The target was a DUF2442 domain-containing protein from Comamonadaceae.

Target sequence: MTETRPLLPRVTKVKTLDNFELLLEFKDGAVKSFDVKPYLEFPAFQRLKVGGMFAKAHVSHGTVVWDDMLDLAPETLYLKGVAHAGLPPMNQT

Starting binder, a nanobody numbered sequentially along its chain: QVQLVESGGGLVQAGGSLRLACIASGRTFDIIGMAWFRQAPGKEREFVAAIPEVARSPYYGESVKGRFTISRDNAKNTVYLQMNRLKPEDTAVYFCAAYVKTEYYYGSSGREEFWGQGTQVTVSS

Predicted structure:
């Protein structure tokens, strides 16, 4: 008996938000935000903090890319992204 | 709360290979990256390799590039370090680290670090 998960959707659109967050649209129509701040302390990501580099995010090959040397795993964006609709503000019960 | 258990250390001849594993348990969904560090007697802890969950590719310390490979299994709860062409200078205790997002806890770094107890690797000449 085999049950396989569907292939995870790829990113089709990205918009940079304030505070190192990304707004993402996926091939299945899902819209999610993703917080990049916790990753900025890894050496490969530190240059995102400088010179407006973060705002240069764009989609290439189904994921978010800044340049040839820095791109994201699209599975992580989909699995760890926060769905846009239906989330309450943090200060509500 | 994340617990890490390393395995795969031991004694090996120079030129040989070992594969370390680090199994994470607890609140593993919040892990944003895992890494290997090592510490030889009398030396400072040295970065070996890391694989941030969001990164397409891992990265390595200069002394191990081309010889060591970090990888993650599909479950993302286990990270491996394949160590090839081992040298006596690779002798050290190897520590696994996991990093957890702390958005809800107002941490100074925005992340929290968890460490395993270490596994000894000894490379004989």
């Amino acid at each position: 008996m085999t049950e396989t998960r569907p292939l995870l959707p790829r990113v089709t659109k990205v918009k940079t938000l304030d505070n190192f967050e990304l707004l993402l649209e996926f091939k299945d129509g899902a819209v999610k935000s993703f917080d990049v701040k916790p990753y900025l302390e890894f050496p490969a990501f530190q240059r995102l903090k400088v010179g407006g580099m973060f705002a240069k995010a764009h989609v290439s090959h189904g994921t978010v890319v800044w340049d040839d040397m820095l791109d994201l795993a699209p599975e992580t964006l989909y699995l760890k992204g926060v769905a846009h609709a239906g989330l309450p503000p943090m200060n509500q019960t | 709360q994340v617990q890490l258990v390393e395995s795969g250390g031991g004694l090996v001849q120079a030129g040989g290979s070992l594969r370390l594993a680090c199994i994470a348990s607890g609140r593993t969904f919040d892990i944003i990256g895992m890494a290997w560090f090592r510490q030889a007697p009398g030396k400072e802890r040295e970065f070996v390799a890391a694989i941030p969950e969001v990164a397409r590719s891992p990265y390595y310390g200069e002394s191990v590039k081309g010889r060591f490979t970090i990888s993650r299994d599909n479950a993302k709860n286990t990270v491996y370090l394949q160590m090839n062409r081992l040298k006596p200078e690779d002798t050290a205790v190897y520590f696994c680290a996991a990093y957890v997002k702390t958005e809800y806890y107002y941490g100074s770094s925005g992340r929290e670090e968890f460490w395993g107890q270490g596994t000894q690797v000894t490379v004989s000449s």

All structures and binding effects described here were predicted from modelled interfaces, and none was measured.

## Variant 1: G110T/R111N

Both replacements lay in the binder's CDR3, where G110 grazed target P38 and R111 formed a salt bridge with target E41. Predicted engagement of the target waned. The variant could not be placed with confidence, so its contacts were unknown. Removing the charge pair or restricting a flexible glycine could each have contributed.

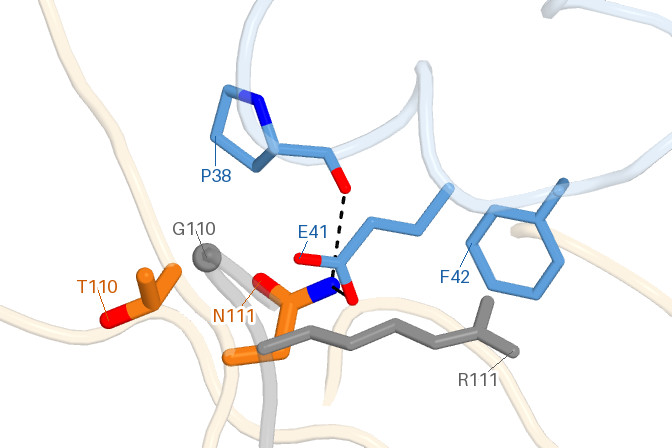
G110T/R111N near target P38, E41 and F42, with old side chains in gray, new ones in orange and target residues in blue. In every panel, a dashed line is a polar contact in that particular model; the text follows the consensus of the predictions, so the two can differ.

## Variant 2: E53D/V54F

In CDR2, binder E53 formed a salt bridge with target K80 and a hydrogen bond involving backbone with T76. Binder V54 nestled among target F34, Y39, F45, L72 and T76, its backbone bonded to that of A73. The computed result was a loss of binding relative to the parent sequence. No reliable pose emerged. A phenyl ring may have been too large for the valine's pocket, although the shortened acid was not tested separately.

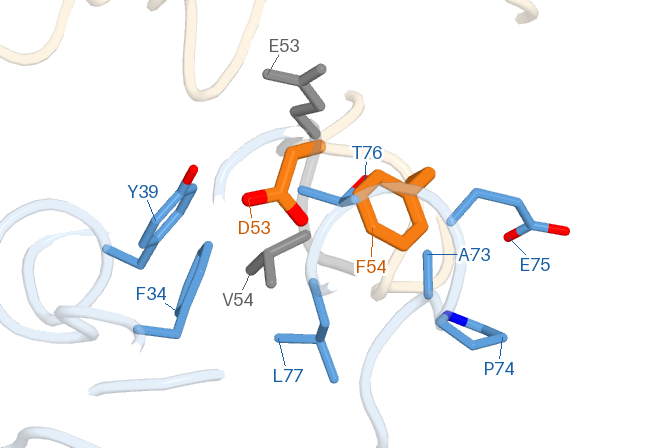
E53D/V54F superimposed on the parent pose, with target F34, Y39 and A73 to L77.

## Variant 3: P52I

Binder P52, in CDR2, rested against target F42. The predicted outcome was a large gain of affinity, and P52I entered the parent sequence. Isoleucine reached target Y39 and F45 as well as F42. Binder R56 also gained a backbone hydrogen bond to target D71, while binder F29 stopped leaning on target K80. The branched hydrocarbon probably filled this aromatic patch more completely than the compact proline ring had.

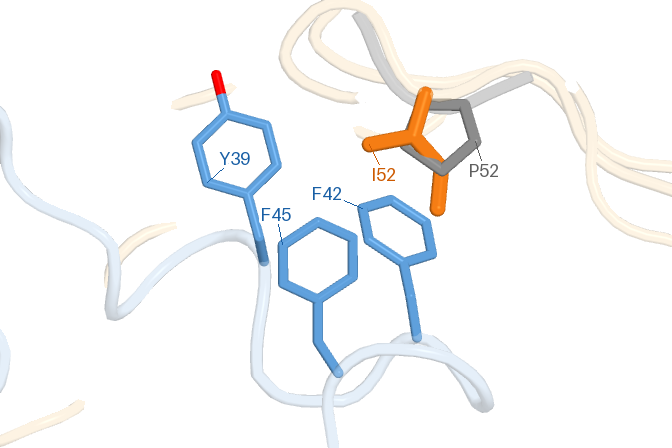
P52I beside target Y39, F42 and F45.

## Variant 4: R56S

Binder R56, in CDR2, lay against target D71, holding it through both a salt bridge and a bond between backbones. Modelled engagement fell sharply with serine, and the binding geometry became uncertain. Serine could in principle have kept the backbone bond, so the loss suggested that arginine's charge, its long contact surface or both were important.

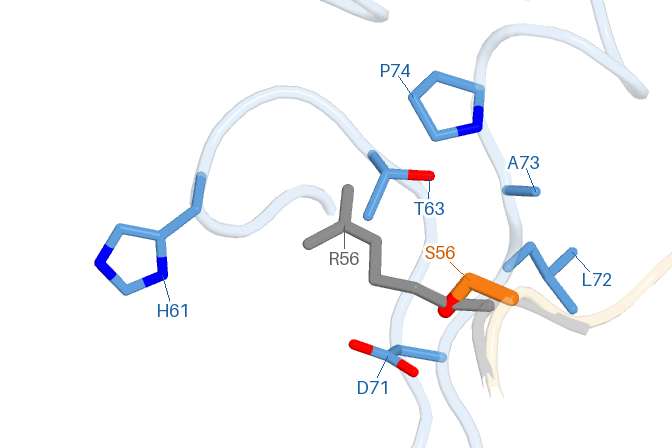
R56S superimposed on the parent pose, with target H61, T63 and D71 to P74.

## Variant 5: G33S

Binder G33, in CDR1, made only a glancing contact with target F42. Computed binding was roughly at parity with the parent sequence, and glycine was retained. Serine did settle against F42, but the benefit of that contact may have been offset by placing a polar hydroxyl beside a nonpolar ring.

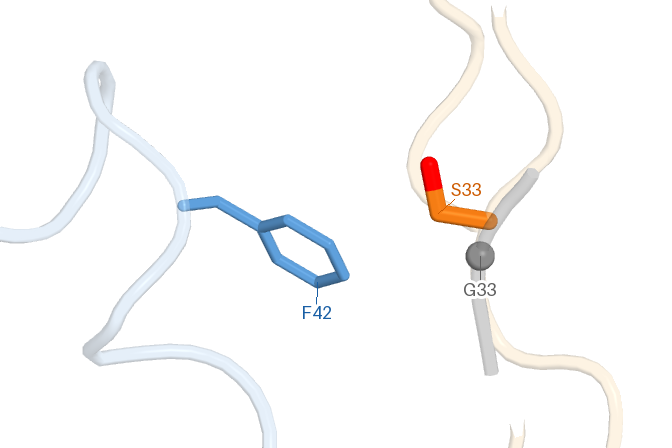
G33S beside target F42.

## Variant 6: R56W/Y99V

These replacements removed the binder arginine paired with target D71 and a CDR3 tyrosine that touched target F42. A loss of affinity was predicted. W56 spread across target T63 and D71 to P74 and preserved the backbone bond, while V99 still met F42. The broader contact apparently did not make up for the missing salt bridge, though the smaller residue at binder position 99 may have shared responsibility.

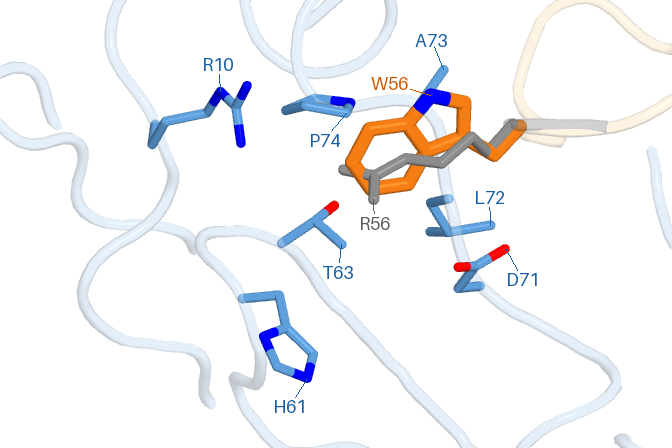
R56W with target R10, H61, T63 and D71 to P74.

## Variant 7: A55G/Y99T

Binder A55, in CDR2, contacted target F45, and binder Y99 contacted target F42. Predicted engagement waned severely, and no dependable model of the complex was obtained. Both replacements withdrew nonpolar surface from the target's phenylalanines, and glycine may also have loosened CDR2. Their individual effects were not resolved.

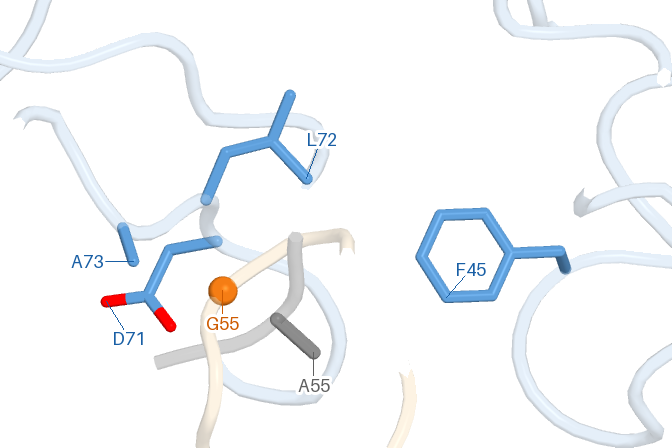
A55G superimposed on the parent pose, with target F45, D71, L72 and A73.

## Variant 8: E53D/Y59S

Binder E53 now touched target Y39 in addition to its bonds with T76 and K80, and binder Y59, also in CDR2, lay against target A44 and F45. The computed result was a gain in binding over the parent sequence, and both replacements were carried forward.

D53 kept the bonds to T76 and K80, lay closer against K80 and added a hydrogen bond to Y39, whereas S59 made no consistent contact. Binder I31 regained a hydrogen bond to target K80 through backbone, and binder R56 traded its backbone bond for contact with target L72 and A73. The shorter acid plausibly fitted between Y39 and K80 better, but neither replacement was isolated. The result made V54F the likelier liability in variant 2.

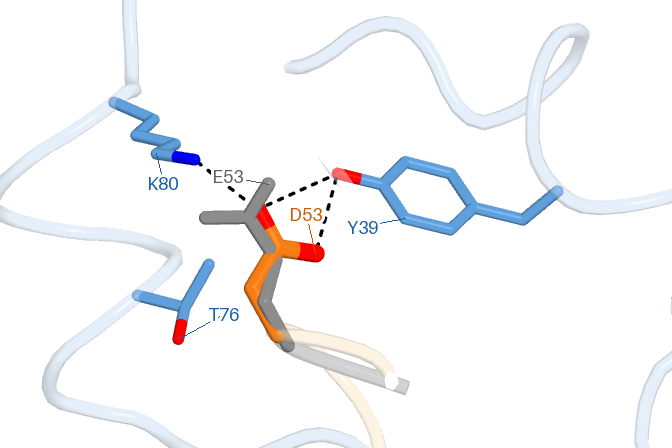
E53D among target Y39, T76 and K80.

## Variant 9: A55R

The methyl group of binder A55 sat against target F45. With arginine in its place, the prediction was a large loss of affinity. The variant had no trustworthy pose. Although the acidic target D71 was nearby, a long, charged side chain probably could not be accommodated in a snug site against an aromatic ring.

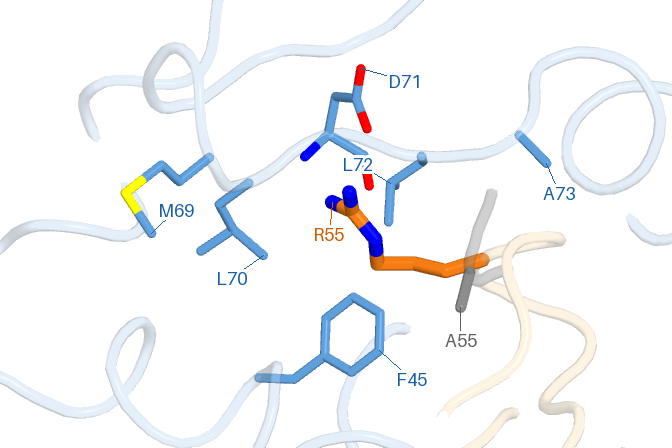
A55R superimposed on the parent pose, with target F45 and M69 to A73.

## Variant 10: D53Y

Binder D53 linked target Y39, T76 and K80 through hydrogen bonds and a salt bridge. Modelled engagement dropped steeply. Y53 only brushed target A73 and T76, and the bond between binder I31 and target K80 also disappeared. A bulky neutral ring seemed unable either to fit the aspartate's position or to complement the lysine's charge.

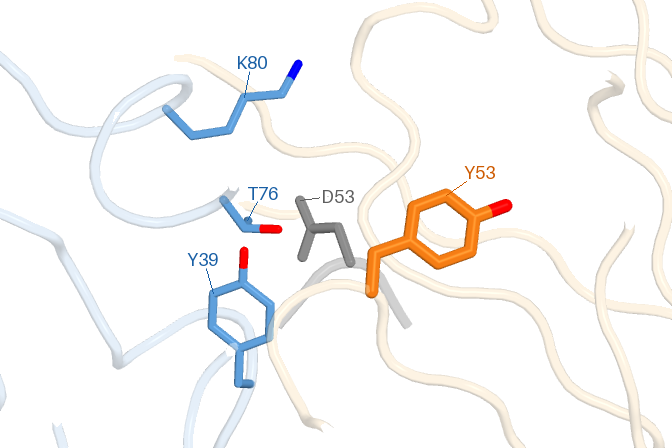
D53Y with target Y39, T76 and K80.

## Variant 11: V54M/Y99A

Binder V54 occupied the pocket lined by target F34, Y39, F45, L72 and T76, while binder Y99 adjoined target F42. Computed binding was weaker than that of the parent sequence. M54 kept the valine's contacts and extended to target L77, and A99 still touched F42. Binder S109 and R111 gained hydrogen bonds to target D35 and the P38 backbone, respectively, but binder R56 left target L72 and A73. Methionine may have displaced the loop, or alanine may have covered F42 too thinly.

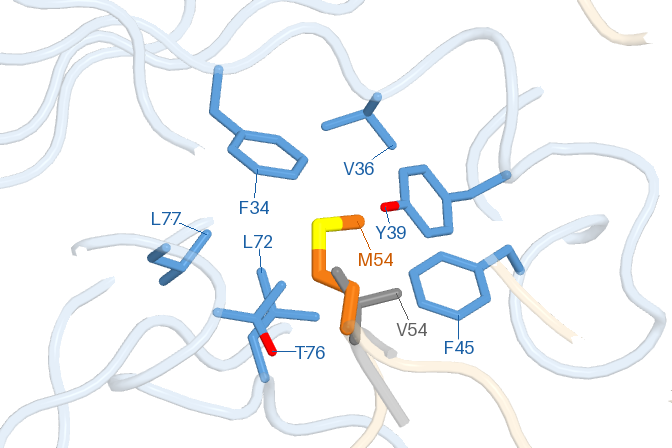
V54M among target F34, V36, Y39, F45, L72, T76 and L77.

## Variant 12: D53V/E103V

Binder D53 was bonded to target Y39, T76 and K80, whereas binder E103, in CDR3, had no persistent target contact. The predicted outcome was reduced affinity. V53 retained only the interactions with T76, binder I31 lost its bond to K80, and V103 remained out of contact. As with tyrosine, removal of the carboxylate was the likeliest cause, although an indirect effect of E103V could not be excluded.

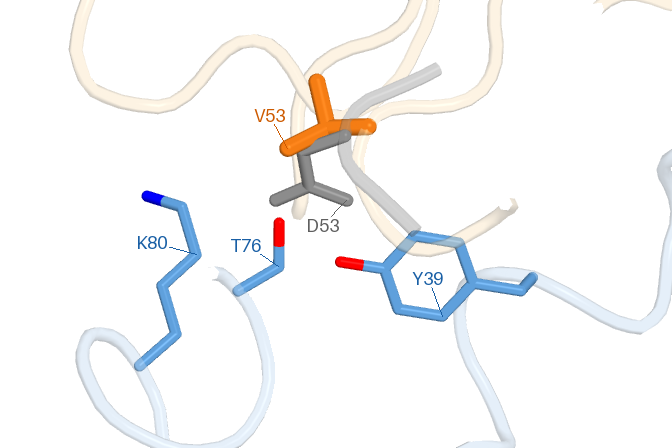
D53V with target Y39, T76 and K80.

## Variant 13: R111Y

In this parent sequence, binder R111 lay against target P38 and F42 and no longer paired with E41. Predicted engagement declined with tyrosine. Y111 touched E41 and F42 but not P38, and binder R56 lost contact with target L72. Moving away from P38 may have mattered, but the contacts offered no firm explanation.

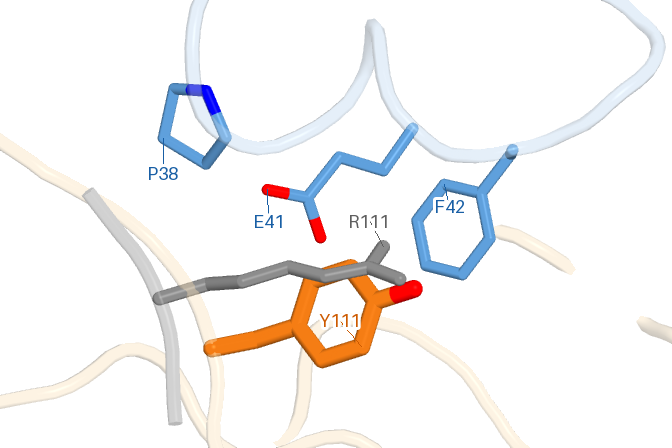
R111Y near target P38, E41 and F42.

## Variant 14: V54A/R111L

Binder V54 filled the hydrophobic pocket around target F34, F45 and L72, and binder R111 contacted target P38 and F42. The computed result was a large loss of binding relative to the parent sequence. The complex could not be modelled with confidence. Alanine would be expected to leave the pocket underfilled, while leucine offered no polar group at position 111; either could have contributed.

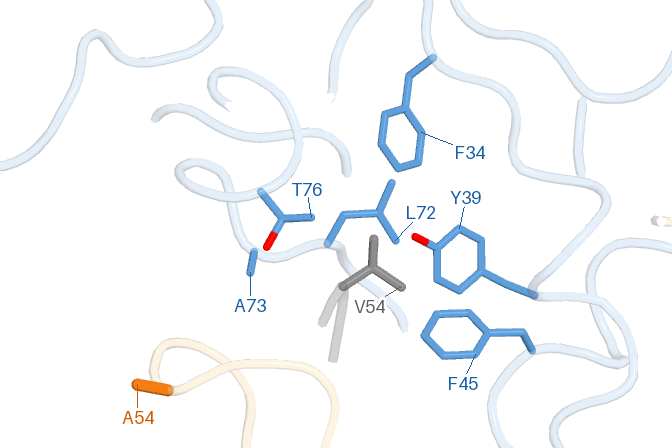
V54A superimposed on the parent pose, with target F34, Y39, F45, L72, A73 and T76.

## Variant 15: G33A/R111N

Binder G33 by now had no steady target contact, while binder R111 rested on target P38 and F42. A gain of affinity was predicted, and the pair joined the parent sequence. A33 contacted F42, and N111 formed a hydrogen bond to the P38 backbone. A methyl group plausibly suited the ring better than serine had, and the short amide could address a backbone carbonyl. Credit could not be divided between them. R111N had fared differently in variant 1, where it accompanied G110T and replaced an arginine still paired with target E41.

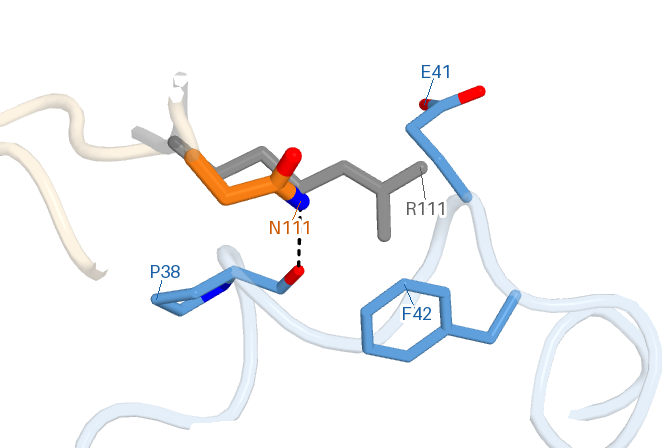
R111N near target P38, E41 and F42.

## Variant 16: K101L

Binder K101, in CDR3, lay against target P38. Modelled engagement waned when it became leucine. L101 kept that contact, while binder R56 lost touch with target A73. The lysine's charge may have been favorable near target D35, although no salt bridge had been modelled between them.

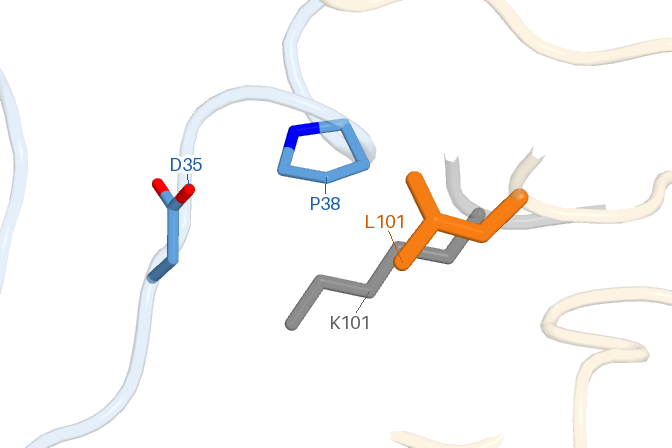
K101L near target D35 and P38.

## Variant 17: F29W/A33Y

In CDR1, binder F29 leaned on target K80 and bonded to it through backbone, and binder A33 touched target F42. Computed binding fell far below that of the parent sequence. W29 kept those interactions and added target L79, Y33 still met F42, and contacts shifted in CDR2 and CDR3. The contacts did not account for so large a loss. Crowding was possible, particularly at position 33, where only small residues had been tolerated.

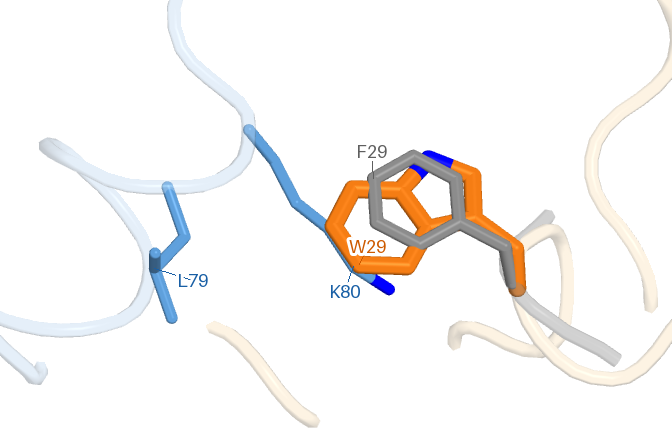
F29W beside target L79 and K80.

## Variant 18: K101Y/S108D

Binder K101 contacted target P38, while binder S108, also in CDR3, stood clear of the target. The predicted outcome was a loss of affinity. Y101 still touched P38, D108 gained no stable partner, and binder R56 again lost target A73. Both replacements made CDR3 more negative, which may have been unfavorable near target D35.

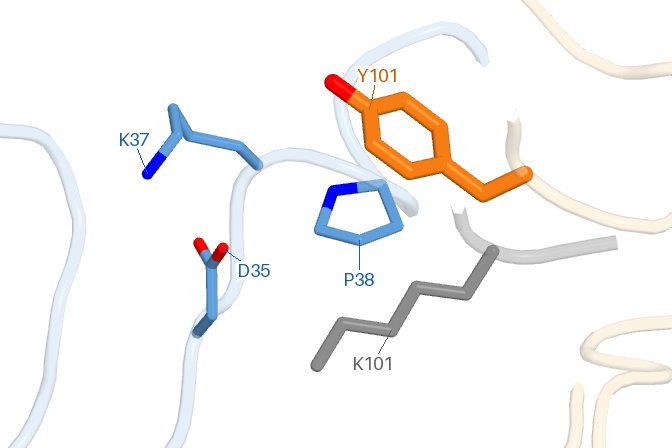
K101Y near target D35, K37 and P38.

## Variant 19: K101Q

Binder K101, adjoining target P38, was replaced by polar but uncharged glutamine. Predicted engagement weakened. Q101 maintained the P38 contact, but binder F29 lost its interactions with target K80, and binder R56 lost target A73. Since leucine, tyrosine and glutamine all reached P38, that contact alone seemed insufficient, and lysine's charge or reach was the more likely advantage.

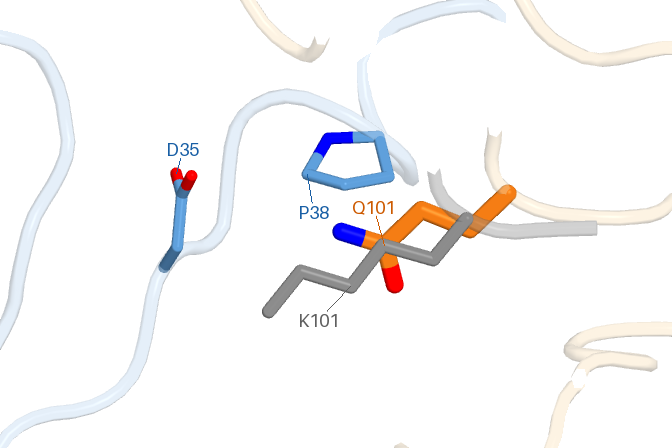
K101Q near target D35 and P38.

## The resulting design and the target's preferences

The best design was variant 15, carrying G33A/P52I/E53D/Y59S/R111N. Its predicted binding was far better than that of the starting nanobody, and its interface was modelled with moderate confidence.

Final sequence: QVQLVESGGGLVQAGGSLRLACIASGRTFDIIAMAWFRQAPGKEREFVAAIIDVARSPSYGESVKGRFTISRDNAKNTVYLQMNRLKPEDTAVYFCAAYVKTEYYYGSSGNEEFWGQGTQVTVSS

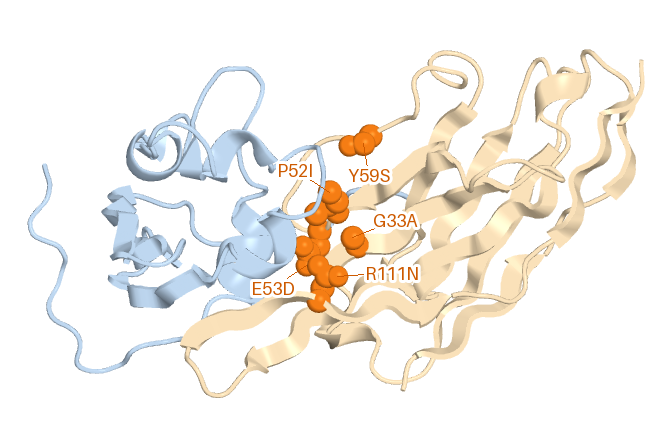
The final complex, with the target in pale blue, the binder in pale orange and side chains differing from the start as orange spheres.

The predictions favored an interface centered on CDR2, with closely fitted nonpolar residues against the target's aromatic surface. Binder I52, the only replacement to give a gain by itself, spanned target Y39, F42 and F45. Binder V54 occupied the adjoining pocket, and A55 met target F45. Charged residues flanked this core: a short acid at binder position 53 for target Y39 and K80, and arginine at 56 for target D71.

At the periphery, the predictions favored lysine at binder position 101 and, in combination, alanine at 33 against target F42 and asparagine at 111 for the target P38 backbone. Binder F29 and I31 held target K80, and tyrosine at 59 proved dispensable alongside D53.

The models argued against neutral residues at binder positions 53, 56 and 101, and against arginine at 55. Resizing V54, shrinking A55 or Y99, and enlarging F29 and A33 were also disfavored, although these were tested only in pairs. Additional contacts did not reliably improve predicted affinity; matching side-chain size and charge to each site appeared to matter more.